The target is a GntR family transcriptional regulator from Nocardia, a member of a widespread group of bacterial DNA-binding proteins. The site considered here is a largely helical surface with an adjoining loop, on which charged side chains lie close to a hydrophobic patch. The binder is a nanobody (VHH) of 120 residues, and both chains are numbered sequentially as shown, without an antibody numbering scheme.

Target sequence: MNARRGRTPLSERVYRSLQRDLAAGALVPTERLGEERLAETYGVSRTPVREALARLYADGLLERHADGLYPYRPRVDELGDLYELRIVLEARGIQRLQAPAAGLPEPLAATAPPRAPGPVTLPAPPGQPSGLPNTEAVRGELETWRRIRAHPPAPGAALITADEQFHTTLLHAAGNSALADALTTVHARVRPVRALDMPTPARIAAMADDHIAIAEQLLSRDFETALRTLLAHLTSSRAHVLTRARRALELTRLAQAVRE

Starting nanobody sequence: QVQLQESGGGSVQAGGSLRLSCVASGSNFSFHVMDWYRQAPGKQRELVAGILKSGLELYGDFVKGRFTISRDNAKNTVYLQMDSLKPEDTAVYYCAAELREGGRYSDPYWGHGTQVTVSS

Backbone model:
């Protein structure tokens, strides 16, 4: 057995107990999580507490401030803005695959249609990449998500990472790594609220079905359908993330009221 | 050239435990997924457990929390801890790996298998 795998029984128990309390909103976001106080609370030494806190911080469930670690507190307005950015980045990745066939003027196609006579002539847009530059990367993700669909995993950090990899891989495969890099920043900022989530097997299956559909549509060069499927998927994910963030804040408020 | 070598099989009484290991040899590994499969006589090969590069663990339905897959990337090794073994777990267990570098979509590499026998 690899000792590095966090197999100390005390640290695992403390980790799971704190994780449950965080998800239930039982830990006040304005109260520092001190090693000594928690060790006393759980009847253990400081070492397993330190290990559990380090794991929780790596999971994104804790925030580091100047004086220590605090429970993560969702910022609902920030999450909404981040999902808008996510949609812009990911949708653009597929839209750029369509542009050579459409030849649309970029700025005017993005605005409300004019009601008055439009401009006389616009220059042809610059050439766009034709088709999907890296089909092998997308095919790899398709096979991965088919395996996940066939053998639904437990929720957790590894599943969140696999989901993030699917979306960044699509942007890399579309030929714009700058979009993928920007999405990685969005992923990091959204990950904490996702770490509070414990999706059911049915929700994991639905996620895998969406990923499979998007990958299949890209590989068959049906970019219009792939874009629609992606947008529906992201819209649903946004709704869930915002609902989860609001629920986490409500549980915290209820827990504080009970303690008083 | 990738070669997979399983070890740790053997005989054990029902309720016992075994730990299988699979060492990958060769150069320039970037495993996308590493798996354990099993095949009992007269049956089709079935997934026991798999682990993705991300660390995501996948299990066959029959495992029901009894087995744990893990990997040690520094040693190019995947492990299968099998606890609460039952006679129906008797099978040849195979290691498999898929690589994504150089070939992108390679066929899986397979080990030769290791026998696990669980007596009642």
């Amino acid at each position: 057995m690899n000792a590095r795998r966090g197999r100390t029984p005390l640290s695992e128990r403390v980790y799971r107990s704190l994780q449950r309390d965080l998800a239930a909103g039982a830990l006040v976001p304005t109260e520092r999580l001190g090693e000594e106080r928690l060790a006393e609370t759980y009847g253990v030494s400081r070492t397993p507490v330190r290990e559990a806190l380090a794991r929780l911080y790596a999971d994104g469930l804790l925030e580091r401030h100047a004086d220590g670690l605090y429970p993560y507190r969702p910022r609902v307005d920030e999450l909404g803005d981040l999902y808008e950015l996510r949609i812009v980045l990911e949708a653009r990745g597929i839209q750029r695959l369509q542009a050579p066939a459409a030849g649309l003027p970029e700025p005017l196609a993005a605005t409300a249609p004019p009601r008055a006579p439009g401009p006389v002539t616009l220059p042809a847009p610059p050439g766009q990449p034709s088709g999907l530059p890296n089909t092998e990367a997308v095919r790899g993700e398709l096979e991965t998500w088919r395996r996940i669909r066939a053998h639904p995993p437990a929720p957790g950090a590894a599943l969140i990472t696999a989901d993030e990899q699917f979306h960044t891989t699509l942007l890399h495969a579309a030929g714009n790594s700058a979009l993928a890099d920007a999405l990685t920043t969005v992923h990091a900022r959204v990950r904490p609220v996702r770490a509070l989530d414990m999706p059911t097997p049915a929700r994991i299956a639905a996620m895998a079905d969406d990923h499979i559909a998007i990958a299949e549509q890209l590989l068959s060069r049906d970019f219009e359908t792939a874009l629609r499927t992606l947008l529906a998927h992201l819209t649903s994910s946004r709704a869930h993330v915002l609902t989860r963030a609001r629920r986490a804040l409500e549980l915290t408020r209820l827990a504080q009221a009970v303690r008083e | 050239q990738v070669q997979l070598q399983e070890s740790g099989g053997g005989s054990v009484q029902a309720g016992g435990s075994l730990r299988l290991s699979c060492v990958a040899s060769g150069s320039n590994f970037s495993f996308h997924v590493m798996d354990w499969y099993r095949q009992a006589p007269g049956k089709q090969r079935e997934l026991v457990a798999g682990i993705l590069k991300s660390g995501l663990e996948l299990y066959g339905d029959f495992v029901k929390g009894r087995f744990t897959i893990s990997r040690d990337n520094a040693k190019n090794t995947v492990y299968l801890q099998m606890d609460s073994l039952k006679p129906e777990d008797t099978a040849v267990y195979y290691c498999a790996a898929e690589l994504r570098e150089g070939g992108r979509y390679s066929d899986p590499y397979w080990g030769h298998g290791t026998q696990v026998t669980v007596s009642s």

All structures and outcomes described here come from computation, and no affinity has been measured.

In the starting model, the nanobody's CDR1 supplies a hydrogen bond from H32 to target T144 and a salt bridge from D35 to target R147, while framework residue L47 rests on target H151. In CDR2, S54 meets target T161, L56 lies against target I148, P153, A158 and L159, and L58 covers target R147, I148 and P153. In CDR3, R100 touches target G140, R104 touches target E136, and Y105 lies across target G140 and E143. Each step mutates the working design, meaning the best design up to that point, and is judged against it.

The first step, G50->A in CDR2, is estimated to boost binding. The glycine only grazes target R147, and the alanine has no stable target contact, but the nanobody shifts its pose. Its S54 now reaches target A162 and the backbone of its Y59 forms a hydrogen bond to target H151, while its R104 leaves target E136. Any benefit of the added methyl group therefore seems indirect, perhaps arising from how CDR2 is seated. A50 enters the working design.

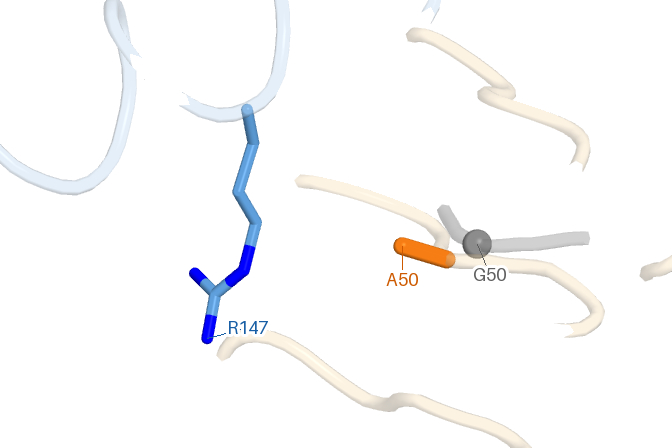
G50->A is shown near target R147, with the old residue in gray, the new one in orange and the target in blue. Here and below, any dashes link polar atoms that lie close in one sampled model; the text counts only contacts that most of the models share.

With Y105->L engineered into CDR3, the target is predicted to find the nanobody a far looser partner. In the working design the tyrosine lies on target A137 and G140, whose minimal side chains leave the helix surface open to a flat ring. The leucine variant yields no reliable model of the complex. A shorter, branched side chain probably covers this surface poorly, and it also lacks the hydroxyl group. Y105 is retained.

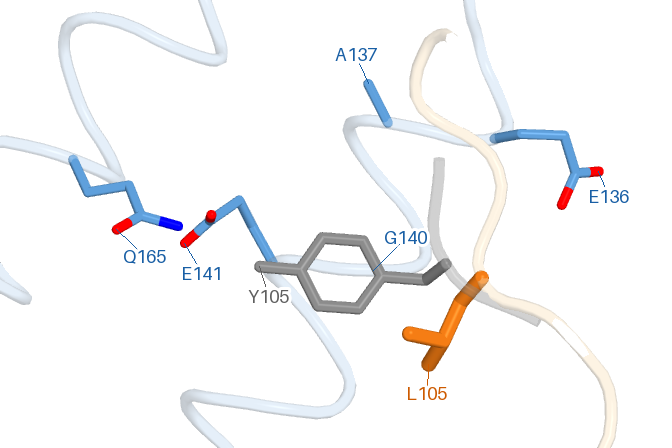
Y105->L is shown with target E136, A137, G140, E141 and Q165.

The nanobody carrying L56->V in CDR2 falls far short of the working design in predicted binding. The leucine sits in the hydrophobic patch formed by target I148, P153, A158 and L159, whereas the valine variant cannot be placed on the target with confidence. Valine is also nonpolar, but it is one carbon shorter and branches nearer the backbone, which suggests that the patch requires reach and shape as well as hydrophobicity. The leucine stays.

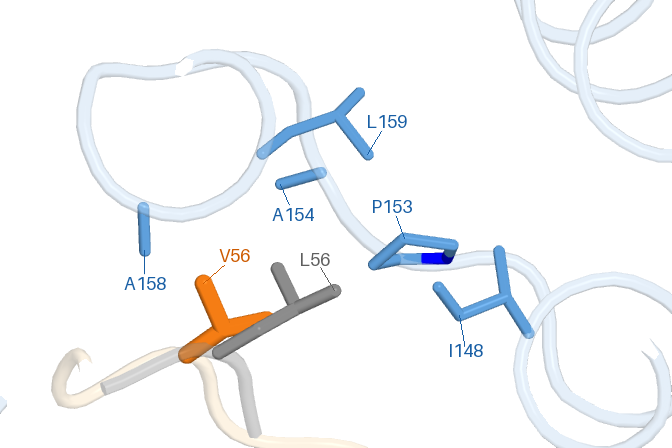
L56->V is shown with target I148, P153, A154, A158 and L159, the variant being laid onto the earlier pose.

The V33->Y variant, altered in CDR1, is likely to bind much less avidly than the working design. The valine makes only marginal contact with target R147, and with tyrosine no dependable pose emerges. A large ring may crowd the space beside this arginine, which is the salt-bridge partner of the nanobody's D35. The mutation is discarded.

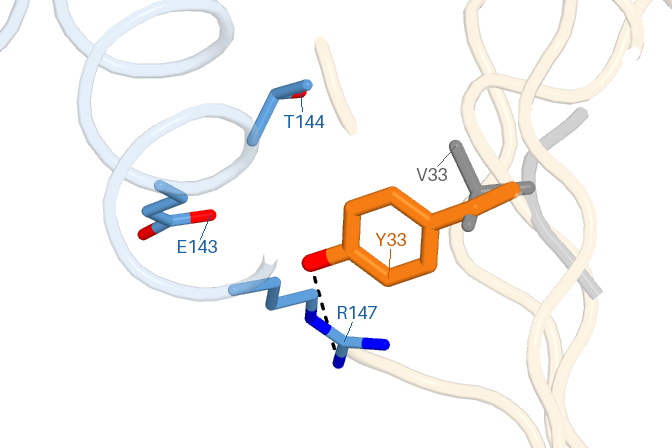
V33->Y is shown with target E143, T144 and R147.

The next step combines L52->F/E98->R, in CDR2 and CDR3 respectively, and the model estimates a large gain in binding. L52 lies against target T144 and I148, whereas the phenylalanine contacts T144 alone. The charge reversal at position 98 exchanges a salt bridge with target R147 for one with target E143, and leaves the new arginine near the like charge of R147. The pose shifts as well. The nanobody's R100 now lies on target G140, hydrogen-bonds to the backbone of A137 and forms a salt bridge with E141, while its S54 loses target T161 and A162.

A plausible reading is that a more positive CDR3 complements the glutamates of this helix well enough to outweigh the repulsion from R147. Because the mutations arrive together, however, the gain cannot be assigned to either one. Both are carried forward.

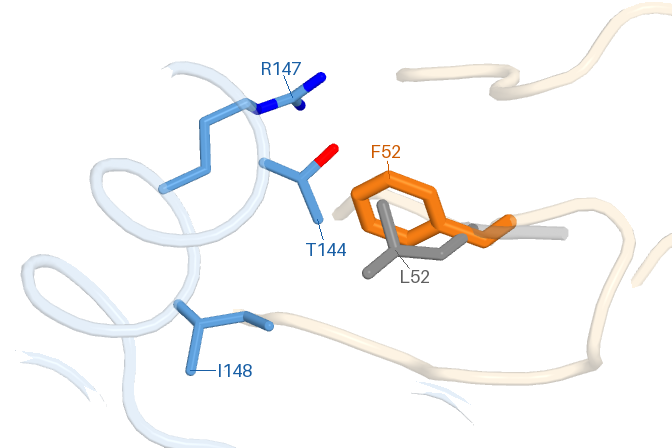
L52->F is shown with target T144, R147 and I148.

Introducing S54->T into CDR2 is expected to give the target a tighter partner. In the current pose the serine merely brushes target A158, while the threonine packs against target T161. Threonine keeps the hydroxyl and adds a methyl group, which probably fills a small gap at this edge of the interface. T54 joins the working design.

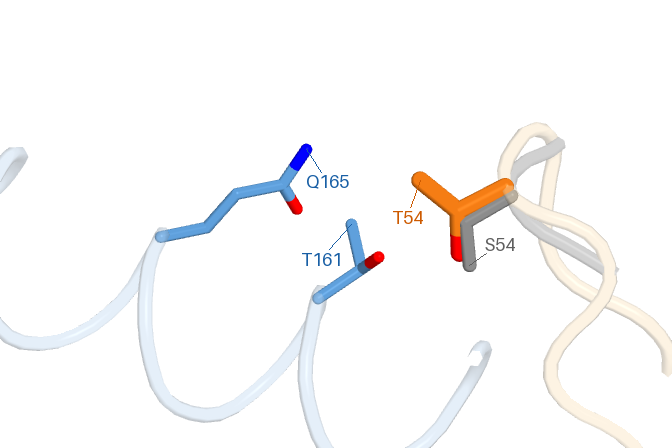
S54->T is shown with target T161 and Q165.

With R104->Y in CDR3, the nanobody underperforms the working design by a wide margin in predicted binding. The arginine both lies against target E136 and forms a salt bridge with it. The tyrosine still touches E136 and also reaches target N134, but it cannot pair with the charge. In addition, the nanobody's R100 loses its hydrogen bond to the target A137 backbone and its contact with G140. The salt bridge may thus help hold the wider loop in place, a role that aromatic packing does not appear to fill. R104 is kept.

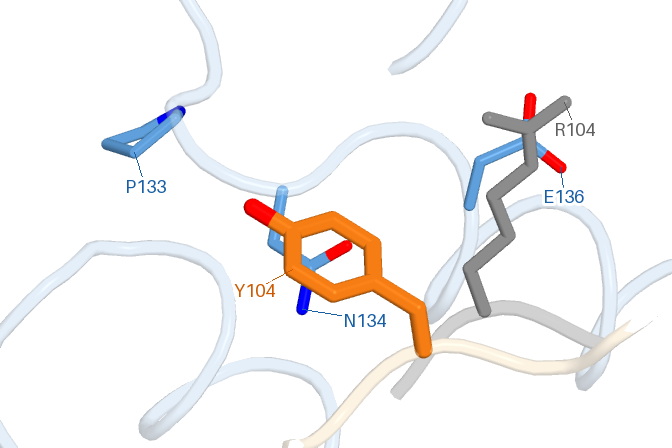
R104->Y is shown with target P133, N134 and E136, the earlier binder being laid onto the new pose.

The N28->T variant is likely to bind about as well as the working design. Neither residue at this CDR1 position makes a persistent contact with the target, so an exchange between small polar side chains presumably has little to disturb. The working design is unchanged.

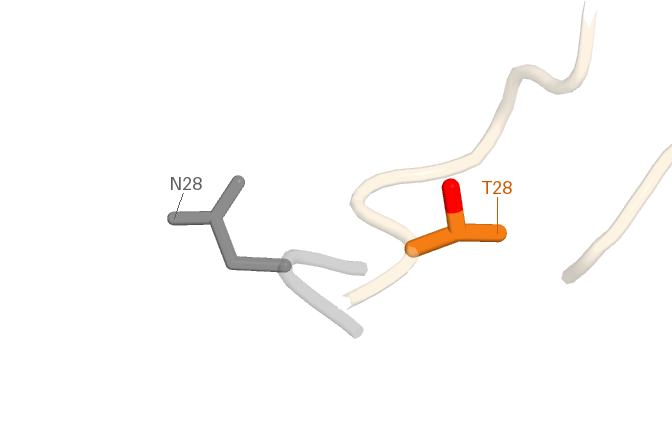
N28->T is shown, with no target residue close enough to be drawn.

The mutation V33->G is estimated to diminish binding sharply. The valine's slight contact with target R147 disappears, and the nanobody's R100 loses its interactions with target A137, G140 and E141. The direct contact seems too small to account for the result. Since tyrosine also fares badly here, position 33 may need a side chain of moderate size that supports the neighbouring loops without crowding them. V33 remains.

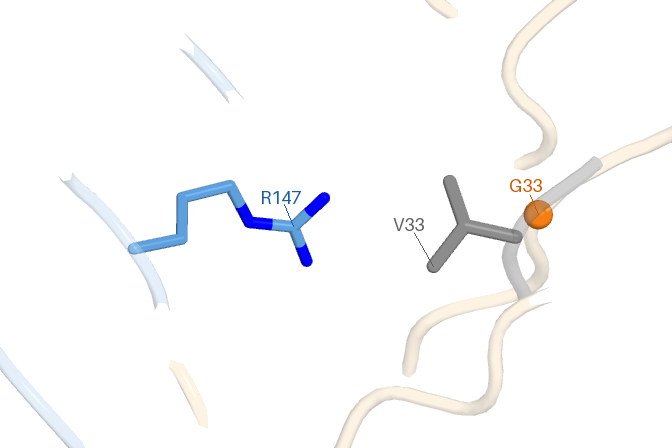
V33->G is shown with target R147.

If the reversion A50->G is made in CDR2, the target is predicted to find the nanobody an essentially unchanged partner. Alanine and glycine both just skim target R147, and the only other difference is that the nanobody's R104 comes near the like charge of target R139. The earlier advantage of alanine thus appears to depend on context, and may have faded with the intervening mutations and change of pose. With nothing gained by reverting, A50 stays.

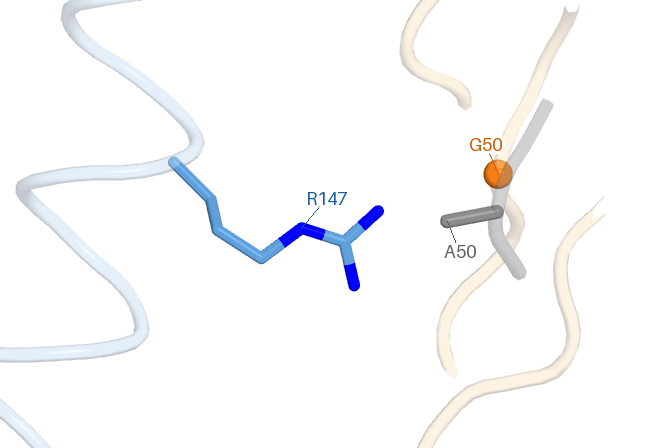
A50->G is shown with target R147.

The nanobody carrying G55->K in CDR2 matches the working design in modelled binding. Like the glycine, the lysine has only a glancing contact with target A158. Its long, charged side chain probably points into solvent, in contrast to the closely packed residues on either side. It is not adopted.

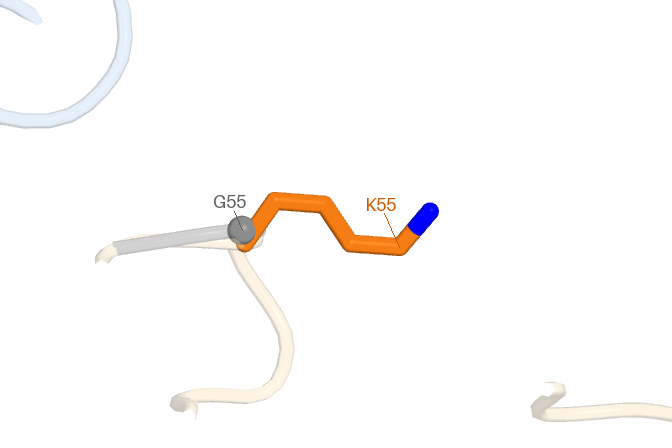
G55->K is shown, with no target residue close enough to be drawn.

The F29->L/S106->T variant, altered in CDR1 and CDR3, is expected to bind about as avidly as the working design. Neither position holds a lasting target contact before or after mutation, although the nanobody's R104 again approaches target R139. These fairly conservative changes seem to lie outside the binding surface, and neither is carried forward.

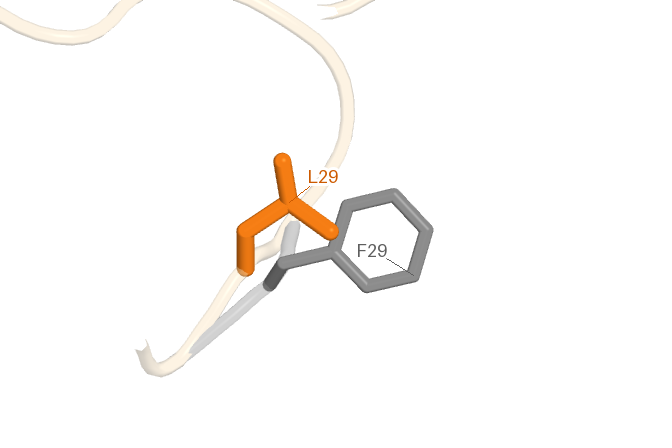
F29->L is shown, with no target residue close enough to be drawn.

The model estimates that F52->S/R100->L, in CDR2 and CDR3, greatly weakens binding. The pair removes the ring that rests on target T144, together with the arginine that engages target A137, G140 and E141, and no convincing pose is found. Leucine can supply neither the hydrogen bond nor the salt bridge, but this step cannot separate that loss from the loss of the ring. Both mutations are rejected.

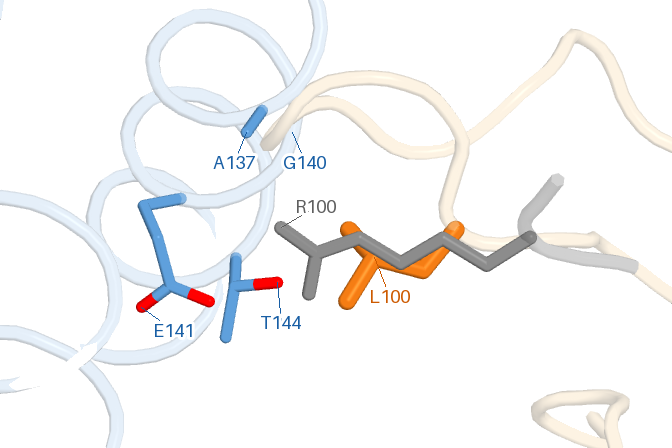
R100->L is shown with target A137, G140, E141 and T144, the variant being laid onto the earlier pose.

With F52->S alone, the target is again predicted to find the nanobody a much looser partner. The phenylalanine's contact with target T144 gives way to a complex with no trustworthy pose. As both leucine and phenylalanine support an interface, position 52 appears to need nonpolar bulk that serine lacks. This mutation is sufficient to explain the preceding result, so the separate cost of R100->L remains unknown. F52 is retained.

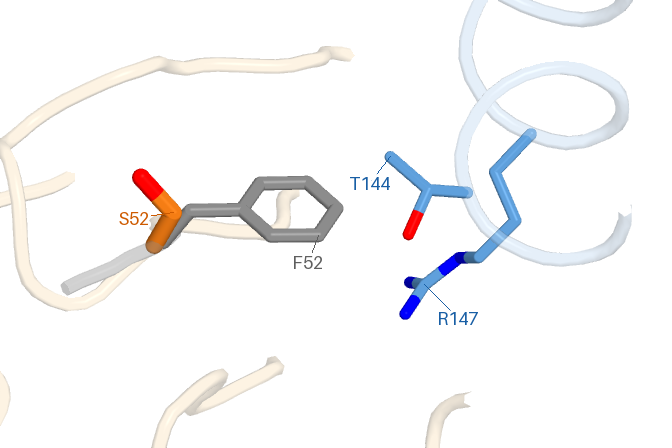
F52->S is shown with target T144 and R147, the variant being laid onto the earlier pose.

The best design overall carries G50->A/L52->F/S54->T/E98->R. It is predicted to bind far better than the starting nanobody, and its interface is modelled with confidence.

Final nanobody sequence: QVQLQESGGGSVQAGGSLRLSCVASGSNFSFHVMDWYRQAPGKQRELVAAIFKTGLELYGDFVKGRFTISRDNAKNTVYLQMDSLKPEDTAVYYCAARLREGGRYSDPYWGHGTQVTVSS

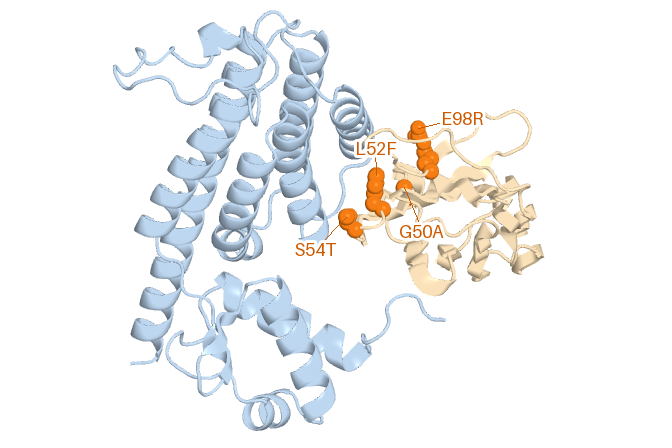
The final complex is shown with the target in pale blue, the nanobody in pale orange and the side chains that differ from the start as orange spheres.

Taken together, the predictions favor a binder that combines nonpolar packing from CDR2 with positive charge from CDR3. On the CDR2 side, they favor leucine at position 56 for the target's I148, P153, A158 and L159 patch, a bulky hydrophobic residue at 52 over target T144, and threonine at 54 against target T161. In CDR3, the preferred arrangement pairs the nanobody's R98, R100 and R104 with target E143, E141 and E136 respectively, although only R104 is tested on its own. The ring of Y105 lies on target G140 and E143 and, in the final model, its residue also hydrogen-bonds to target T144. The nanobody's D35 and L58 at target R147, and its L47 and Y59 backbone at target H151, complete the interface but are never varied.

The predictions disfavor shrinking the side chains at binder positions 52 and 56, replacing Y105 with leucine, trading the charge of R104 for an aromatic ring, and making V33 much larger or smaller. Positions 28, 29, 55 and 106 tolerate the substitutions tried without predicted benefit, and position 50 accepts either alanine or glycine once the other mutations are in place.